Interviewer: The target is a CENP-V/GFA domain-containing protein from Pseudomonadota.

Target sequence: MIANTSLPLRGACECGACTFEVHASPKARFRCHCQICQAFNNKPFADVVAVRAKDVLLKNAGNISFAKYRPPPNFNRGVCRTCGKPVVEVAGVGSFKVMFIPASNFELPDRLPPVRVDIFYHRRVQDMHDSLPKYSGYFASELAVGKLIMAGL

Starting minibinder: DDDDDDEEEAALFNPAAELAIILRKNPALAAALLSGNDERAEEILEREAREYYERHYPDIDFDAALEELDR

Here is the predicted structure of the unmutated complex.
């Protein structure tokens, strides 16, 4: 059994045109049940890891179309121009930017950490049958993820 | 520098990504988190966000905006 996972972790959008490398072991992973995440990912919830943007190398970044989610904060969601599917999302200001990456975009999802929490759980379209913490409401959900990111970074 | 303050205050609308910045500027929030008082932490965050939102978007009801953010 290999005790040490080699870096970088690799992945791509669904069609493979936009690839990325992650050069740190992600520690923050959560499920988001909000309606925006449901629509953006075309799934009942988004399963994502959070990593510092400085640790992510985007290989074909010119093929990613970024759009702002809301004027403040400056949150950019990136889709592949070829397949229209999610690649990465970027949030944060200054020198501390965070990328949120769908777990399904990684080549070897078994190397990712376990899901830690569910957020925006009041918007869920299906019940989760595990014992993970479930957060409902905007500020409770954002605070839970912020604590998770700070602990893993 | 007022521009730096505005950028850091905008972090209140993205606590998941910006919590470290928010805590550096809000010792009461940091204290609430350290003591495990999540209800107080949420109250502080909401109050600070409401004040920022009402200053920058005075024609829009914050409670209605919060329902949209809560989607």
């Amino acid at each position: 059994m290999i005790a040490n996972t080699s870096l970088p972790l690799r992945g791509a959008c669904e069609c493979g045109a936009c690839t990325f490398e992650v050069h740190a072991s992600p520690k923050a992973r959560f499920r988001c049940h909000c309606q925006i995440c449901q629509a953006f990912n075309n799934k009942p919830f988004a399963d994502v890891v959070a990593v510092r943007a400085k640790d992510v190398l985007l290989k074909n970044a010119g093929n990613i179309s970024f759009a702002k989610y809301r004027p403040p904060p400056n949150f950019n969601r990136g889709v592949c121009r070829t397949c229209g599917k999610p690649v990465v999302e970027v949030a944060g200001v200054g020198s501390f930017k965070v990328m949120f990456i769908p777990a399904s975009n990684f080549e070897l999802p078994d190397r990712l950490p376990p899901v830690r929490v569910d957020i925006f759980y009041h918007r869920r379209v299906q019940d989760m049958h595990d014992s993970l913490p479930k957060y409902s409401g905007y500020f409770a959900s954002e605070l839970a993820v912020g604590k998770l990111i700070m602990a893993g970074l | 520098d007022d521009d730096d303050d505005d950028e850091e205050e905008a972090a209140l609308f993205n606590p998941a990504a910006e919590l470290a910045i928010i805590l550096r500027k809000n010792p009461a929030l940091a204290a609430a988190l350290l003591s495990g008082n999540d209800e107080r932490a949420e109250e502080i965050l909401e109050r600070e966000a409401r004040e920022y939102y009402e200053r920058h978007y005075p024609d829009i009801d914050f409670d209605a905006a919060l329902e949209e953010l809560d989607r």

Designer: Every structure and outcome here comes from computer prediction, with nothing measured in a lab.

Interviewer: The first mutation is E18N. This binder loop glutamate rests against target G92 and hydrogen-bonds to the backbone of G92 and V93. What happens?

Designer: The predicted effect is positive, and this variant becomes the template. Asparagine keeps the G92 packing and the V93 bond. A shorter, neutral side chain may sit more comfortably against that stretch of backbone.

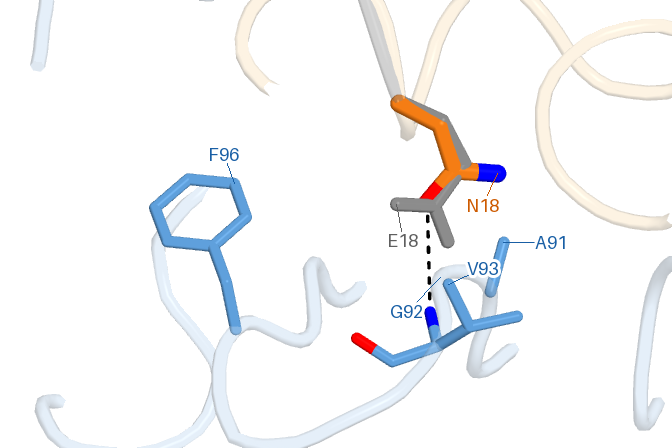
E18N near target A91, G92, V93 and F96, with the old side chain gray, the new one orange and target residues blue. Throughout, dashed lines are the polar contacts of just the one model drawn; the description keeps to bonds found in a majority of the models.

Interviewer: What about A49E, where the binder's third helix meets target F139?

Designer: It is expected to hurt, so alanine stays. Glutamate still touches F139, but the binder shifts and its L19 loses target L143. A larger, charged group probably suits this aromatic neighbor poorly.

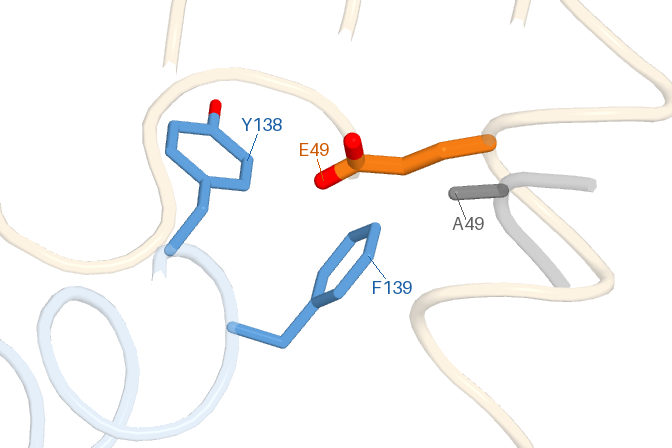
A49E beside target Y138 and F139.

Interviewer: P15H and A17E change binder loop residues lying against target E142 and A91, respectively. How do they fare?

Designer: The predicted effect is strongly negative, and both are dropped. In a shifted pose, histidine meets target F75, A91 and F100, glutamate meets target V98, and binder N18 loses its bond to target V93. Losing proline's rigidity or adding charge near nonpolar residues could each be responsible.

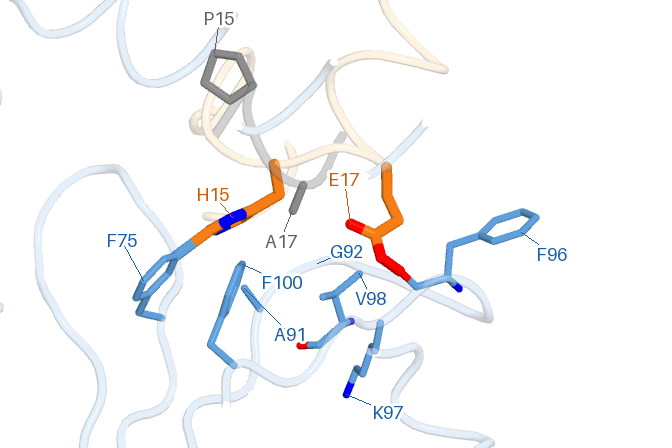
P15H and A17E near target F75, A91, V98 and F100, with the old binder laid onto the new pose.

Interviewer: And A41S with E68D? The original residues only graze target L143 and R70, respectively.

Designer: The prediction is essentially unchanged, so the template stands. Both replacements remain marginal contacts, which may be why they matter little.

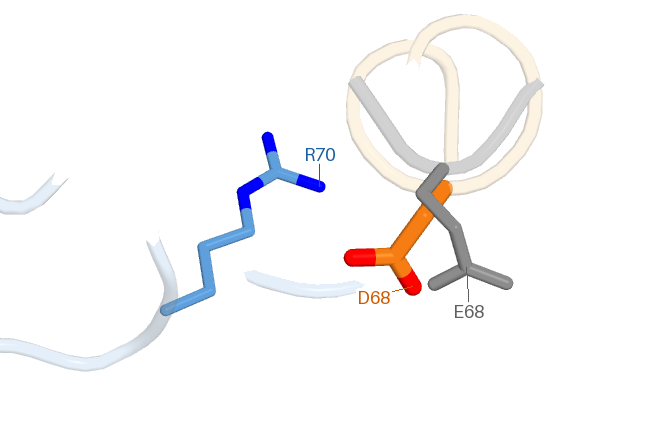
E68D beside target R70.

Interviewer: Suppose that glutamate near target R70 becomes tryptophan, E68W?

Designer: That comes out neutral and is not kept. Tryptophan merely brushes target P72, and binder L69 gains target P73. The large ring apparently finds no pocket.

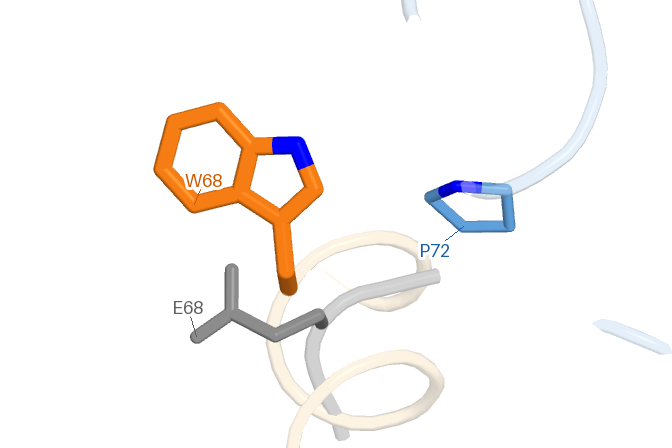
E68W beside target P72.

Interviewer: Next, E46I with D70N. Binder E46 leans on target F139. Binder D70 hydrogen-bonds to target H122, R123 and Y138 and forms a salt bridge with R123.

Designer: Together they are expected neither to help nor to hurt, and the template stays. Isoleucine retains F139. Asparagine keeps the bonds involving backbone atoms but loses the salt bridge, while some packing elsewhere loosens. The charge seems dispensable, although opposing effects could cancel.

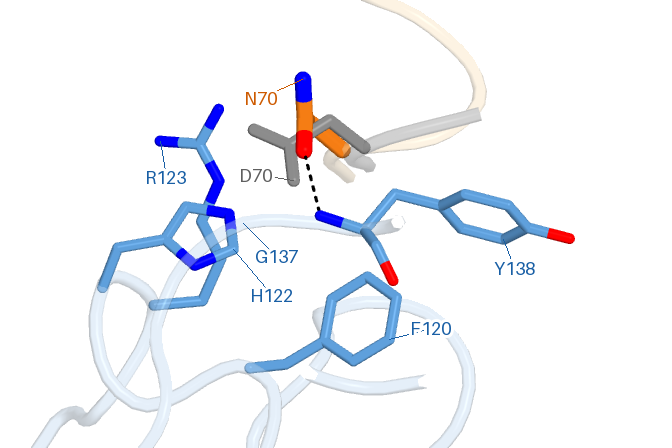
D70N among target H122, R123 and Y138.

Interviewer: What of N14A with D38E? Binder N14 skims several target residues, including N74 and E142, while binder D38 pairs with target K147.

Designer: Little changes in the prediction, and neither is adopted. Alanine settles against N74 and glutamate preserves the salt bridge, suggesting either acid can serve.

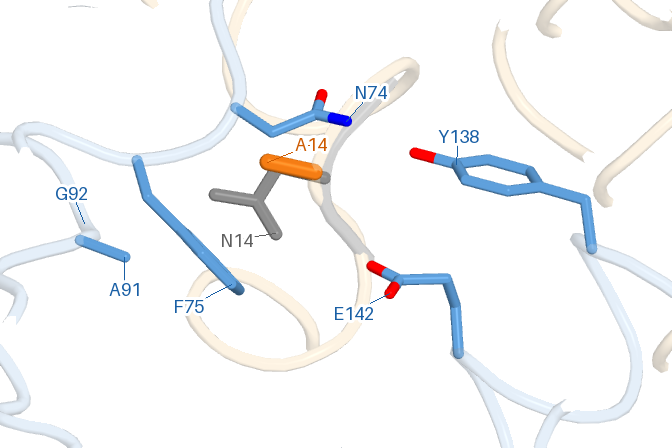
N14A near target N74, F75, Y138 and E142.

Interviewer: E46T and E68Q revisit the contact with target F139 and the faint one with target R70. Any difference?

Designer: The predicted effect is neutral, so both glutamates stay. Threonine still reaches F139, and glutamine has no consistent partner. Binder position 46 appears to accept several kinds of side chain.

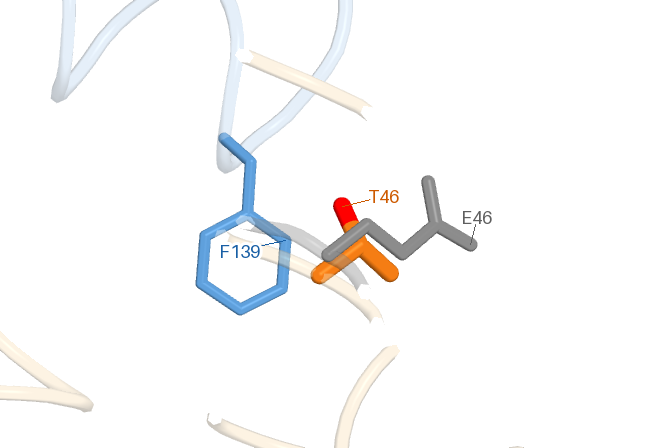
E46T beside target F139.

Interviewer: And N14A alone, replacing that loosely engaged binder asparagine?

Designer: It comes out level with the template and is left behind. Alanine only grazes target Y138 and E142, so the asparagine's light contacts probably contribute little here.

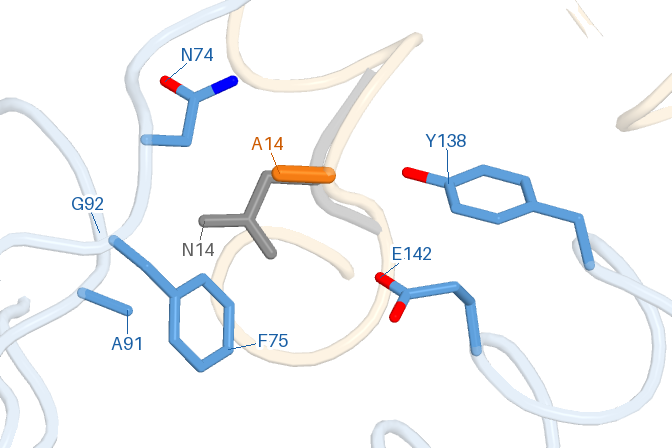
N14A with target N74, A91, G92, Y138 and E142.

Interviewer: Now P15H with R71V. The proline touches target E142, and the binder's terminal arginine lies against target Q35, their backbones hydrogen-bonded.

Designer: This pair is expected to hurt badly and is discarded. Both positions keep their partners, and valine adds target I36, but binder A16, L19 and L23 lose packing against the target helix spanning E142 to M150. P15H is the likelier culprit, being shared by two large setbacks, though neither isolates it.

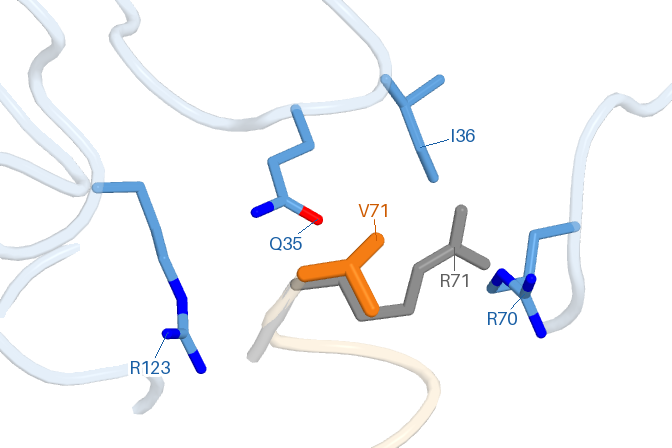
R71V near target Q35, I36, R70 and R123.

Interviewer: How about L12D with E42I? The leucine lightly brushes target F139, and the glutamate sits against target A140.

Designer: These are expected to help, and both enter the template. Isoleucine covers F139 as well as A140, plausibly a better match for that nonpolar patch. Aspartate lies loosely near target N74, G92 and V93, while binder N18 and I21 gain contacts with target F96. The credit cannot be divided between the mutations.

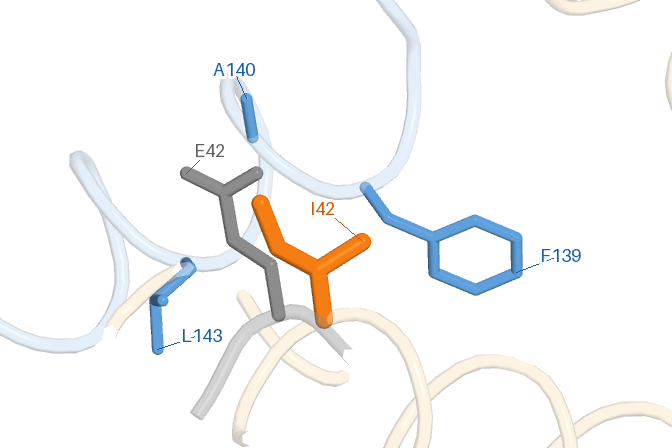
E42I beside target F139, A140 and L143.

Interviewer: Then Y52F with D70N. The tyrosine has no stable target contact, and the aspartate still bonds to target H122, R123 and Y138.

Designer: The predicted effect is positive, so both carry forward. Phenylalanine meets target P72, and binder D12 gains target P73. Asparagine again keeps the backbone bonds without the salt bridge. Since D70N was part of a neutral pair earlier, ring packing against proline is a tempting explanation, but it remains unproven.

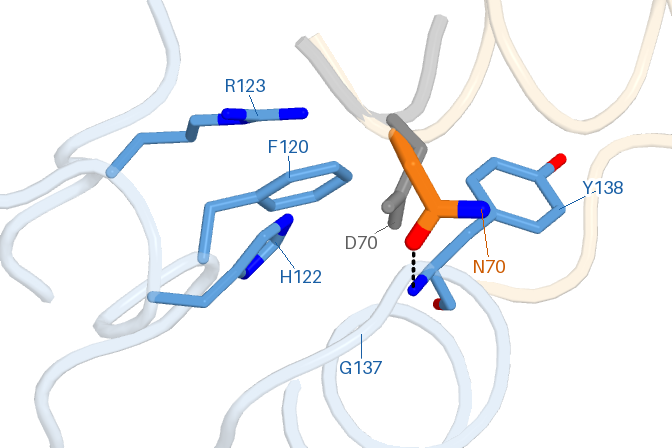
D70N with target F120, H122, R123, G137 and Y138.

Interviewer: What do E9T and Y53W do? Binder E9 skims target V93 and K97. Binder Y53 rests on target P72 and hydrogen-bonds to its backbone.

Designer: They are expected to hurt and are not retained. Threonine still grazes V93. Tryptophan touches target P71 and P72 without the hydrogen bond, and binder D12 loses target P73 and N74. Tyrosine's hydroxyl may help position this target loop.

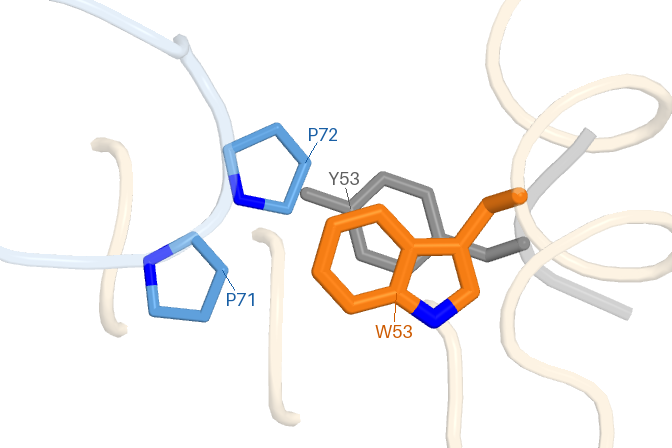
Y53W beside target P71 and P72.

Interviewer: And D1Q, at a binder terminus with no regular target partner?

Designer: No real change is predicted, so aspartate stays. Glutamine finds no partner either, and a new contact between binder Y57 and target P71 brings no evident benefit.

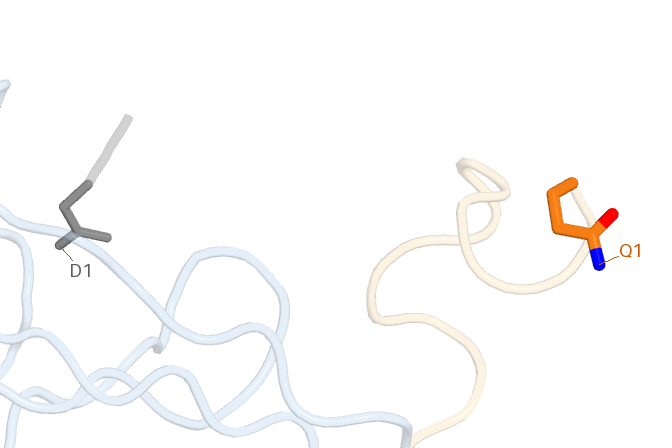
D1Q with the old binder laid onto the new pose and no target residue close enough to draw.

Interviewer: What about D12N? In the template, this aspartate nestles against target P73 and N74 and bonds to the N74 backbone.

Designer: Here the predicted effect is negative, and aspartate remains. Asparagine makes no lasting contact, and binder N14, N18 and F52 each lose an interaction. The carboxylate may be a better hydrogen-bond acceptor, anchoring the surrounding loop.

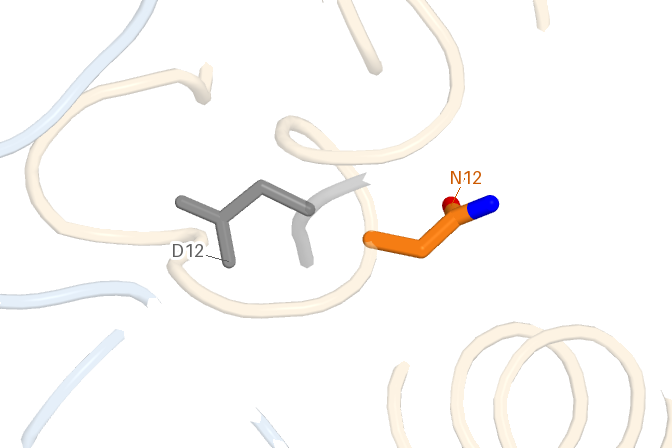
D12N with the old binder overlaid on the new pose and no target residue within drawing range.

Interviewer: L33F comes with I42M. The leucine touches target L143, and the isoleucine covers target F139 and A140.

Designer: That variant is expected to hurt, so the template holds. Both keep their partners and phenylalanine adds target K147, yet binder D12 and N14 lose contacts with the target loop around P73. The local contacts do not explain the result.

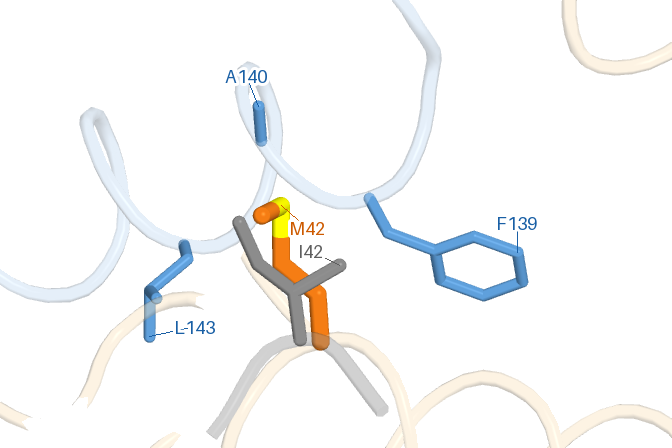
I42M near target F139, A140 and L143.

Interviewer: And D1W with N70Y? Binder D1 has no steady partner, while binder N70 makes backbone-mediated bonds with target H122, R123 and Y138.

Designer: The predicted effect is strongly negative, and neither is kept. Tryptophan stays unengaged. Tyrosine lies against target G137 and Y138 but gives up the R123 and Y138 bonds, and binder D12 and N18 each lose a bond too. Bulk at binder position 70 is the likelier cause, though it is not isolated.

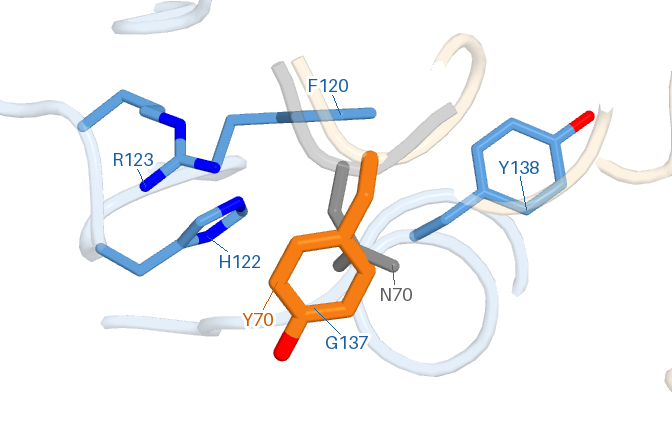
N70Y among target H122, R123, G137 and Y138.

Interviewer: Which design comes out best overall?

Designer: The one carrying L12D, E18N, E42I, Y52F and D70N. It is predicted to be far better than the start, with a confidently modelled interface.

Final sequence: DDDDDDEEEAADFNPAANLAIILRKNPALAAALLSGNDERAIEILEREAREFYERHYPDIDFDAALEELNR

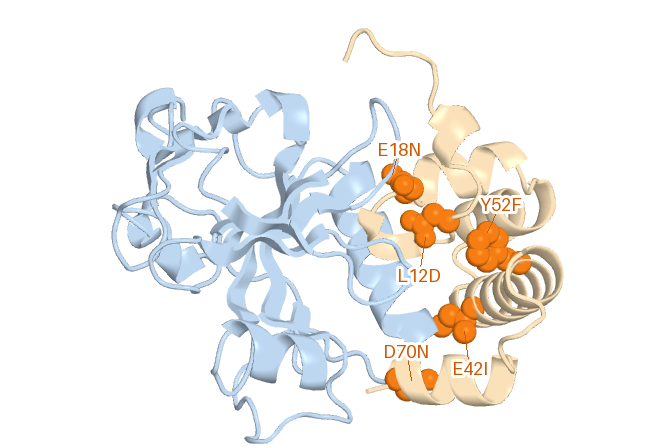
The final complex, with the target pale blue, the binder pale orange and side chains that differ from the start as orange spheres.

Interviewer: So what does this target want from a binder?

Designer: The predictions favor nonpolar cover for the target helix bearing F139, L143 and M150, supplied by binder L19, A20, L23, L33, I42, L45, L66 and a small A49. An acid at binder position 38 pairs with target K147.

Against the target's loops, they favor short polar side chains that bond to backbone: binder D12 with target N74, and binder N18 with target V93 and F96. Binder F52 and Y53 place aromatic rings on target P72, while a compact residue such as binder N70 preserves the bonds to target H122, R123 and Y138.

Binder positions 14, 46 and 68 appear tolerant. The predictions argue against glutamate at 49 and asparagine at 12 and, from paired mutations only, against histidine at 15, glutamate at 17, methionine at 42 and bulkier rings at 33, 53 and 70.